# Minibinder mutations against an Actinoplanes immunity protein

The binder covered the face of a β-sheet, and its neighbouring loops, on immunity protein 53 of a polymorphic toxin system from Actinoplanes. This surface combined a hydrophobic patch with a stretch of charged side chains. The second helix of the 71-residue binder lay across the sheet, while the first reached residues near the end of the target chain.

Target sequence, possibly a single domain of the protein: MDFPLRELAPALTARARTWQVLGFAWTIGPVRANGDKPVVKAEFESAGLVGDLMIWVSGEAELSTIRLTDDRVVNKHYDLTTVDDLGVLLDELVLLLTDGTVPDAAMVSRYPSHPV

Starting binder: SLDEKIARAEARRAAILQEYLDTEREVEEVRKRGSDPEARKRVDRLQYKLEMLESFYRIISRRIAELEREQ

Predicted complex (target, then binder):
């Protein structure tokens, strides 16, 4: 059962006003064949936070950010089943950008430094 | 200032590159120890980290170029 990678772009477009208000820009790369496990990567940036989102056809996804003021890195693994699950991921990213709320179960670290 | 922003971004990019190189070395070391299931899981996690660091490097490099154009 393949996660519909083509749904990433519409999910981002559906939130276009949110990205505009937050000053958040996305660059979506092409779907890469990656052997038998296709993947898409979308990079994002704002004045204070940059990162990427990777989604595989398995529904595995990785959200990774670095906060530019203090180098805080937040990484979270998701297992997406439906497009609504992608919406939850994007909502958590909005909160992280808006007020710095770290998603539940996310890993936090810092470069160039020791574990936070 | 703009000079300070560029210097901070360059330092961050350098730290990310160092972490990338350290992570590549760790992949090589884990592979030398064996190919049992736990070693394979460790290699997979490290390879994902390399993808993440590569993305950070590219994004920060774009930001540096943008800041330099503002000067």
């Amino acid at each position: 059962m393949d996660f519909p990678l083509r749904e990433l772009a519409p999910a981002l477009t559906a939130r276009a006003r949110t990205w505009q208000v937050l000053g958040f820009a996305w660059t979506i790369g092409p779907v890469r064949a990656n052997g038998d496990k296709p993947v898409v990567k979308a990079e994002f940036e704002s004045a204070g936070l940059v990162g990427d989102l990777m989604i595989w056809v398995s529904g595995e996804a990785e959200l990774s950010t670095i906060r530019l003021t203090d180098d805080r890195v937040v990484n979270k693994h998701y297992d997406l089943t439906t497009v609504d699950d992608l919406g939850v991921l994007l909502d958590e990213l909005v909160l992280l950008l808006t007020d710095g709320t770290v998603p539940d179960a996310a890993m936090v670290s810092r470069y160039p430094s020791h574990p936070v | 200032s703009l000079d300070e922003k560029i210097a901070r971004a360059e330092a961050r990019r350098a730290a990310i590159l160092q972490e990338y190189l350290d992570t590549e070395r760790e992949v090589e070391e884990v592979r030398k120890r064996g190919s049992d299931p736990e070693a394979r899981k460790r290699v997979d996690r490290l390879q994902y980290k390399l993808e993440m660091l590569e993305s950070f490097y590219r994004i920060i490099s774009r930001r540096i170029a943008e800041l330099e154009r503002e000067q």

Each variant was made from the working design, the best one up to that point, and compared with it. All structures and outcomes came from computational prediction and scoring of the interface, not from measurement.

## Y48N and F56V

Binder Tyr48 rested against target Trp56 and Glu62, and binder Phe56 covered target Gly51, Ser64, Thr65, Ile66 and Val73. Replacing both rings with smaller side chains greatly reduced predicted binding. No reliable complex emerged. Valine may have left the hydrophobic patch underfilled, although the two mutations were not separated.

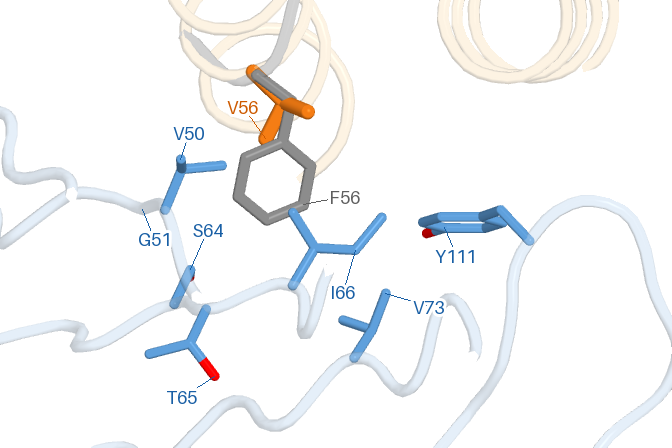
F56V overlaid on the earlier pose near target Ser64, Ile66 and Val73, with the old side chain gray, the new one orange and target residues blue. Here and below, any dashes link polar atoms that lie close in one sampled model; a bond that most other predictions lack is treated as absent in the text.

## Y48T

This variant changed only binder Tyr48, the neighbour of target Trp56 and Glu62, to threonine. It was predicted to bind much more tightly and became the working design. Thr48 kept both partners, and binder Phe56 gained contact with target Tyr111. A compact side chain may have let the helix settle better on the sheet; the ring was evidently dispensable.

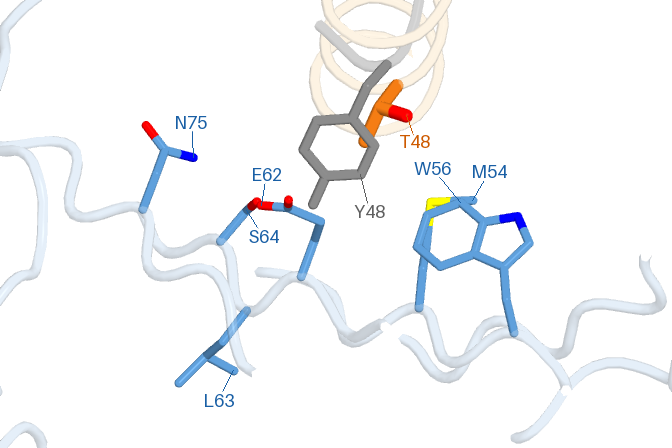
Y48T beside target Met54, Trp56 and Glu62.

## S55A

Alanine removed the hydroxyl of binder Ser55, which hydrogen-bonded to target Lys41, Glu43 and Asp52. The mutation was predicted to be highly damaging. Ala55 still touched target Asp52 but made none of those bonds, and binder Glu51 lost its salt bridge to target Arg32. The hydroxyl probably helped organize this charged cluster.

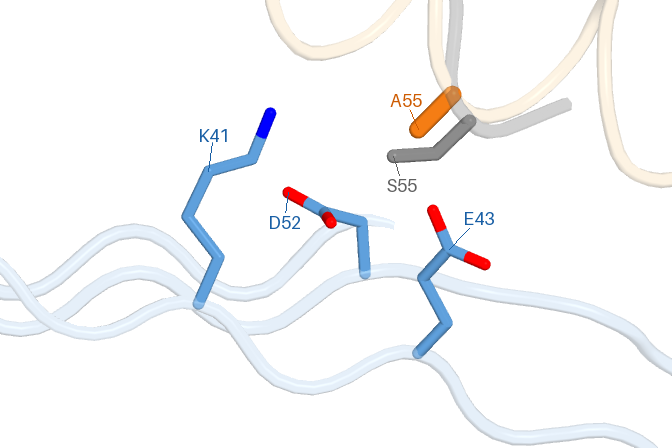
S55A with target Lys41, Glu43 and Asp52.

## R58L

Binder Arg58, here changed to leucine, formed a salt bridge with target Glu43 while lying near the like charge of target Lys41. Predicted binding fell sharply, and the binder could not be placed with confidence. The attraction to the glutamate likely mattered more than any repulsion from the lysine.

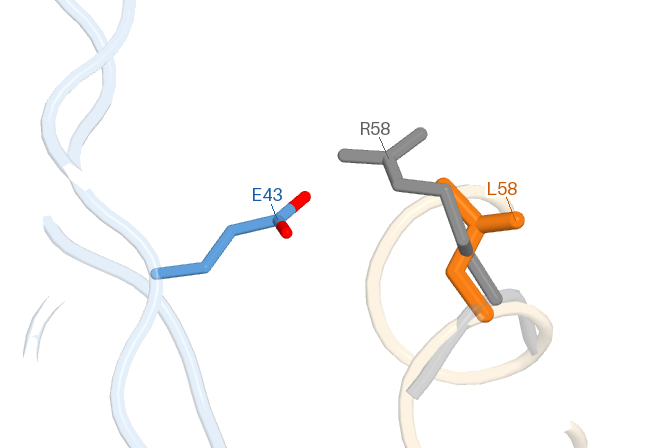
R58L overlaid on the earlier pose, next to target Glu43.

## R12M

On the first helix, methionine replaced binder Arg12, which lay against target Ile66 and Leu68, hydrogen-bonded to the Leu68 backbone and paired with Asp71. This was expected to reduce affinity substantially. Met12 touched all three residues but made neither polar interaction, and the salt bridge from binder Arg63 to target Glu45 also disappeared. Hydrophobic contact alone apparently could not replace the guanidinium group.

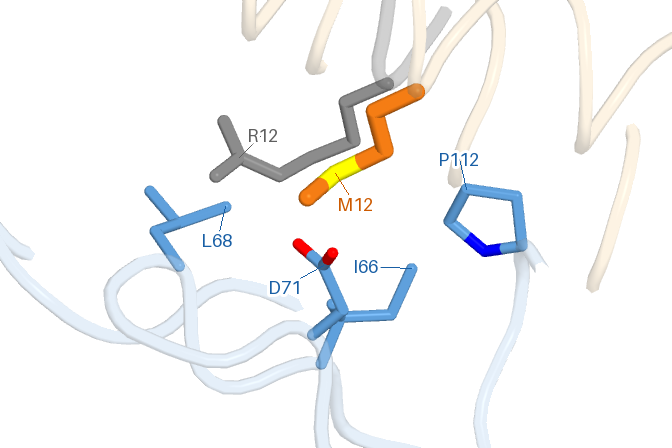
R12M among target Ile66, Leu68 and Asp71.

## K49I

Binder Lys49, which only grazed target Tyr111, was exchanged for isoleucine. The variant was far inferior by the score. Ile49 had no persistent partner on the target, and binder Phe56 lost contact with target Val73. These small changes did not readily explain so large an effect.

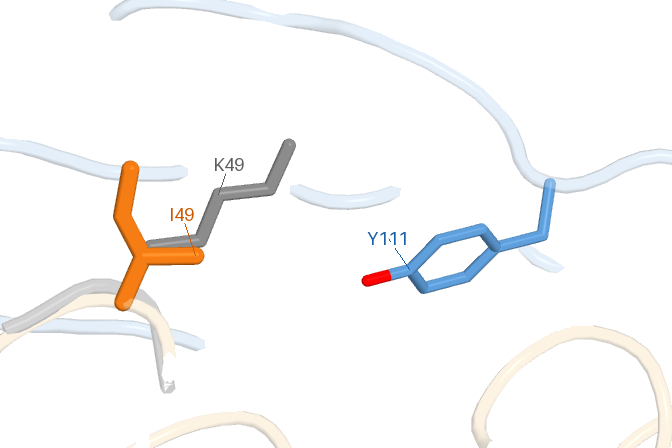
K49I near target Tyr111.

## E19R and R63V

One mutation reversed the charge of binder Glu19, which touched target Tyr111 and hydrogen-bonded to Ser113. The other removed binder Arg63, which paired with target Glu45 and bonded to the backbone of Ser46 and Ala47. Together they were predicted to weaken binding greatly, and no dependable binding mode was found. Valine could not reproduce the arginine's polar contacts, a plausible cause, but the charge reversal may also have contributed.

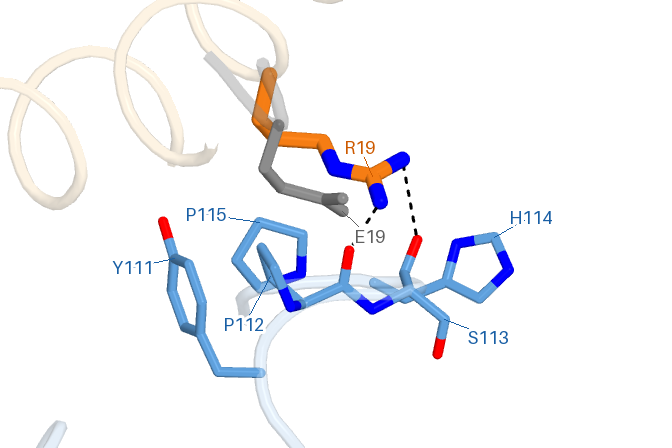
E19R beside the target loop from Tyr111 to Pro115.

## F56Y

Tyrosine added a hydroxyl to binder Phe56, then seated against target Gly51, Ser64, Thr65, Ile66, Val73 and Tyr111. Predicted binding was strongly reduced. The binder shifted, with Tyr56 now touching target Ile66 and Leu68 and hydrogen-bonding to Asp71, while binder Arg12 lost its packing on the first two. The hydroxyl may have fitted poorly in the original site and drawn the ring toward a polar partner.

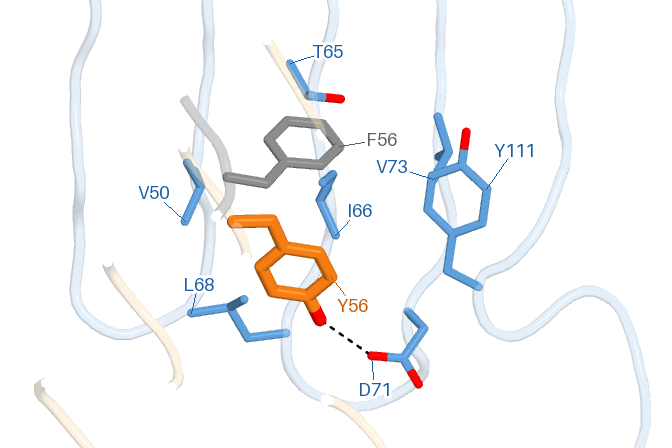
F56Y with target Ile66, Leu68, Asp71 and Val73.

## E51D and R58M

Binder Glu51, which formed salt bridges with target Arg32 and Lys41 and leaned on Met54, was shortened to aspartate. Binder Arg58, the partner of target Glu43, became methionine. The pair was predicted to be severely damaging and gave no trustworthy complex. Shorter reach at one position and lost charge at the other could each have broken salt bridges.

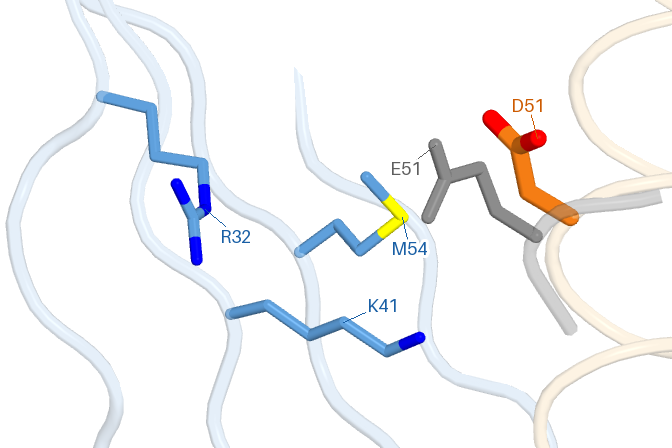
E51D facing target Arg32, Lys41 and Met54.

## E19W and S55W

Tryptophan replaced both binder Glu19, beside target Tyr111 and Ser113, and binder Ser55, among target Lys41, Glu43 and Asp52. This variant was predicted to bind far more weakly, and its position on the target was uncertain. An indole probably could not fit where serine had been, though the effect at position 19 was not isolated.

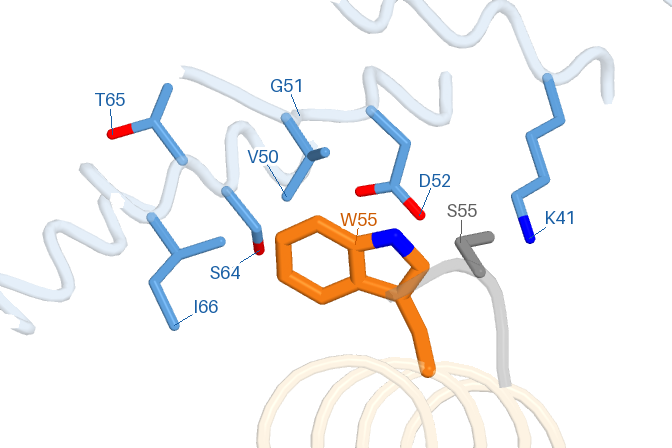
S55W with target Lys41, Asp52, Ser64 and Ile66.

## M52Y and S55T

Binder Met52, lying on target Ser64 and Tyr111, became tyrosine, and binder Ser55, bonded to target Lys41, Glu43 and Asp52, became threonine. Predicted binding improved, and both mutations joined Y48T in the working design.

Tyr52 stayed on target Ser64 and reached Asn75 with a hydrogen bond. Thr55 retained the bonds to target Lys41 and Asp52 and still touched Glu43. Elsewhere, binder Arg8 gained a bond to the backbone of target Thr69, while binder Phe56 parted from target Tyr111. The gain may have come from adding polar contacts while preserving the hydroxyl at position 55, but neither mutation could be credited alone.

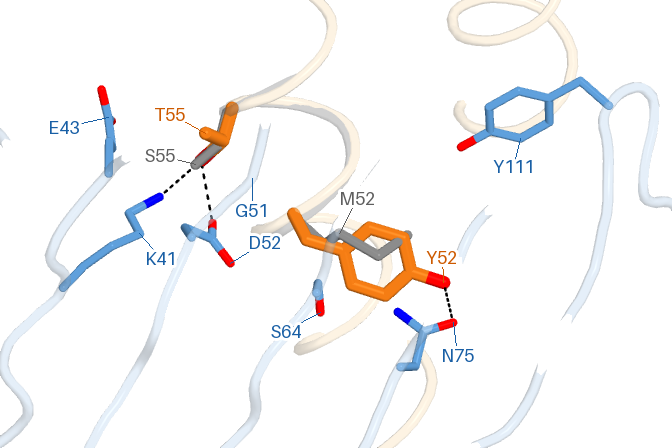
M52Y and S55T with target Lys41, Asp52, Ser64 and Asn75.

## R58V and R62Q

Binder Arg58 and Arg62 formed salt bridges with target Glu43 and Glu45, respectively. Making both neutral was expected to lower affinity by a wide margin. Neither Val58 nor Gln62 held a lasting contact, and binder Arg63 lost its bond to the backbone of target Ser46. This acidic strand seemed to favor long, positive side chains.

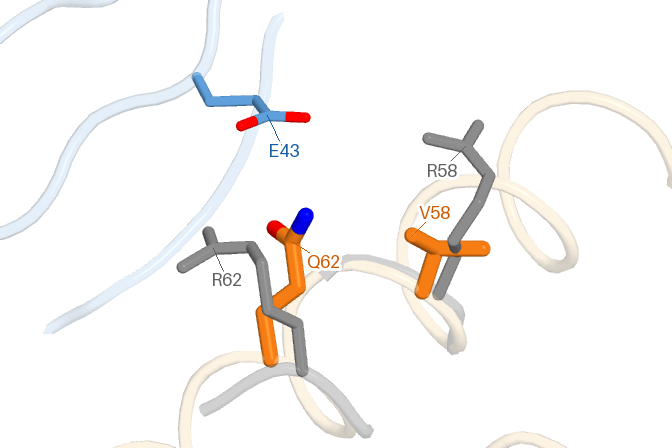
R58V and R62Q near target Glu43, with the earlier binder overlaid on the new pose.

## E19D and Q47N

Each mutation shortened a side chain by one methylene: binder Glu19 lay against target Tyr111, whereas binder Gln47 had no regular target partner. The combination was predicted to be advantageous and was carried into the working design. Asp19 kept the packing and added a hydrogen bond to target Tyr111, Asn47 remained unengaged, and binder Glu4 gained contact with target Val116. The shorter acid may have been better placed for the tyrosine, although a contribution from Q47N could not be excluded.

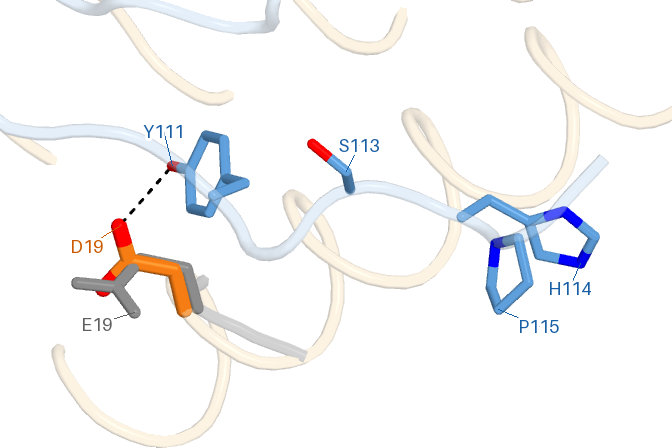
E19D beside target Tyr111, Ser113 and His114.

## D19R and F56W

Arginine replaced binder Asp19, the partner of target Tyr111, and tryptophan replaced binder Phe56 on the patch around target Val50, Ile66 and Val73. By the score, the result was far inferior to the working design. No convincing placement was obtained. The larger ring may have overfilled the patch, the arginine may have disrupted the loop contact, or both.

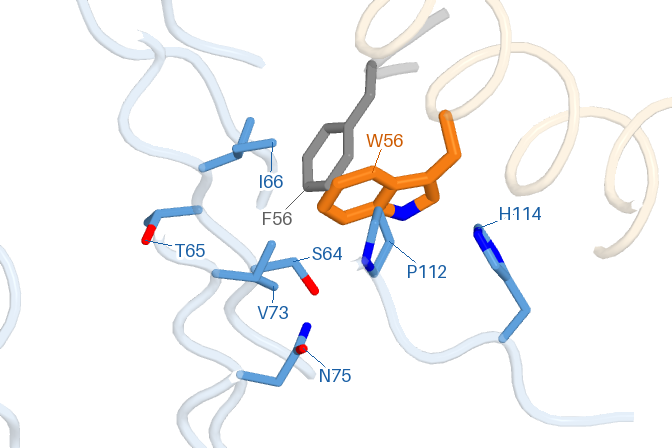
F56W near target Ser64, Ile66, Val73 and Asn75.

## T55V and R62E

Binder Thr55, hydrogen-bonded to target Lys41 and Asp52, became the similarly shaped valine, while binder Arg62, paired with target Glu45, became glutamate. A large drop in predicted binding followed. Val55 kept its packing on target Glu43 and Asp52 without the hydrogen bonds, and binder Glu62 faced the like charge of target Glu45. Binder Glu54 also lost a salt bridge to target Lys41. Both the missing hydroxyl and the new repulsion were plausible causes.

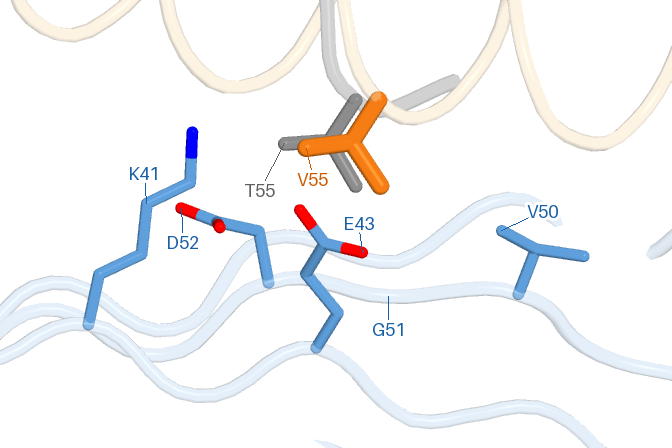
T55V with target Lys41, Glu43 and Asp52.

## T55Q

Glutamine put a longer polar side chain in place of binder Thr55, amid target Lys41, Glu43 and Asp52. It was expected to reduce affinity greatly, and the complex could not be modelled reliably. Taken with the alanine, tryptophan and valine variants, this suggested that the site required both small size and a hydrogen-bonding group.

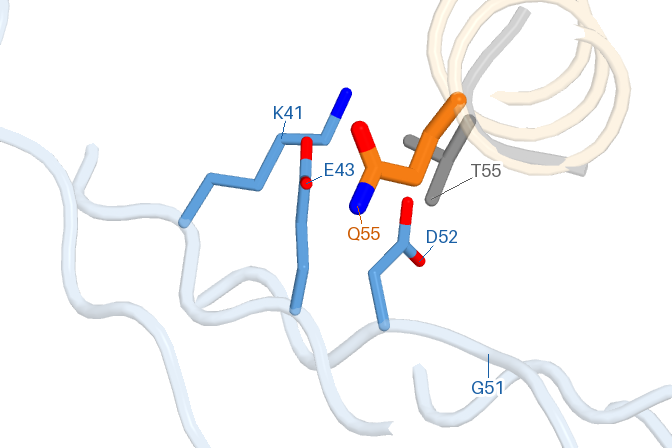
T55Q overlaid on the earlier pose among target Lys41, Glu43 and Asp52.

## E51Q

Binder Glu51 bridged target Arg32 and Lys41 and touched Met54; glutamine preserved its length but removed its charge. The variant was predicted to bind much more weakly, with no well-defined position on the target. The negative charge was probably important here, and the earlier aspartate variant hinted that length was too, though it carried a second mutation.

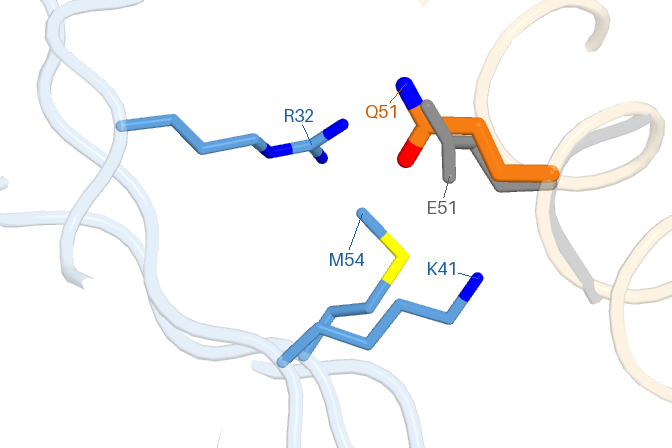
E51Q overlaid on the earlier pose near target Arg32, Lys41 and Met54.

## E19D, Q47N, Y48T, M52Y and S55T together

The best design overall carried these five mutations. It was far superior to the starting binder by the score, and its interface was predicted with confidence. Binder Tyr52 still lay on target Ser64, but its hydrogen bond to target Asn75 was absent from this model.

Final binder: SLDEKIARAEARRAAILQDYLDTEREVEEVRKRGSDPEARKRVDRLNTKLEYLETFYRIISRRIAELEREQ

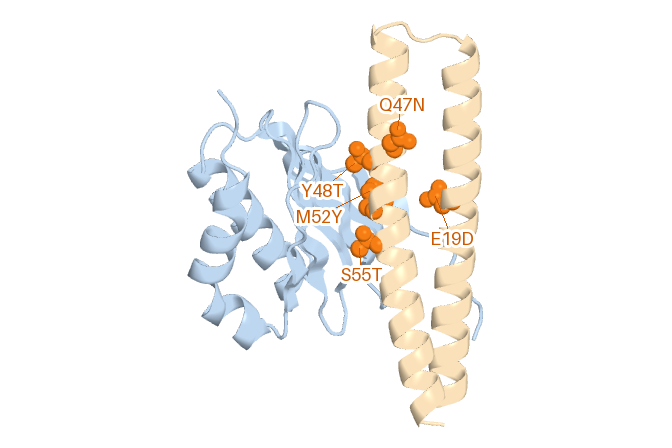
The final complex, with the target pale blue, the binder pale orange and the side chains changed from the start as orange spheres.

## What the predictions favored on this surface

The predictions favored a second helix centred on binder Phe56, covering the patch around target Ile66 and Val73, and a serine or threonine at binder position 55, bonding to target Lys41 and Asp52. Complementary charges flanked this pair: binder Glu51 for target Arg32 and Lys41, and binder arginines at 58, 62 and 63 for target Glu43, Glu45 and the adjoining loop. Threonine was strongly preferred to tyrosine at binder position 48. On the first helix, binder Arg12 supplied both packing and a salt bridge to target Asp71. Binder Tyr52 and Asp19 also suited the surface, though each was introduced alongside another mutation.

The models argued against adding a hydroxyl to binder Phe56, removing the hydroxyl or lengthening the side chain at position 55, and neutralizing binder Arg12, Glu51 or Arg58. Resizing the side chain at 56, placing arginine or tryptophan at 19, and removing the arginines at 62 or 63 were also disfavored, on the weaker evidence of paired mutations. Isoleucine in place of binder Lys49 was predicted to be costly as well, so sparse target contact did not make a position safe to change.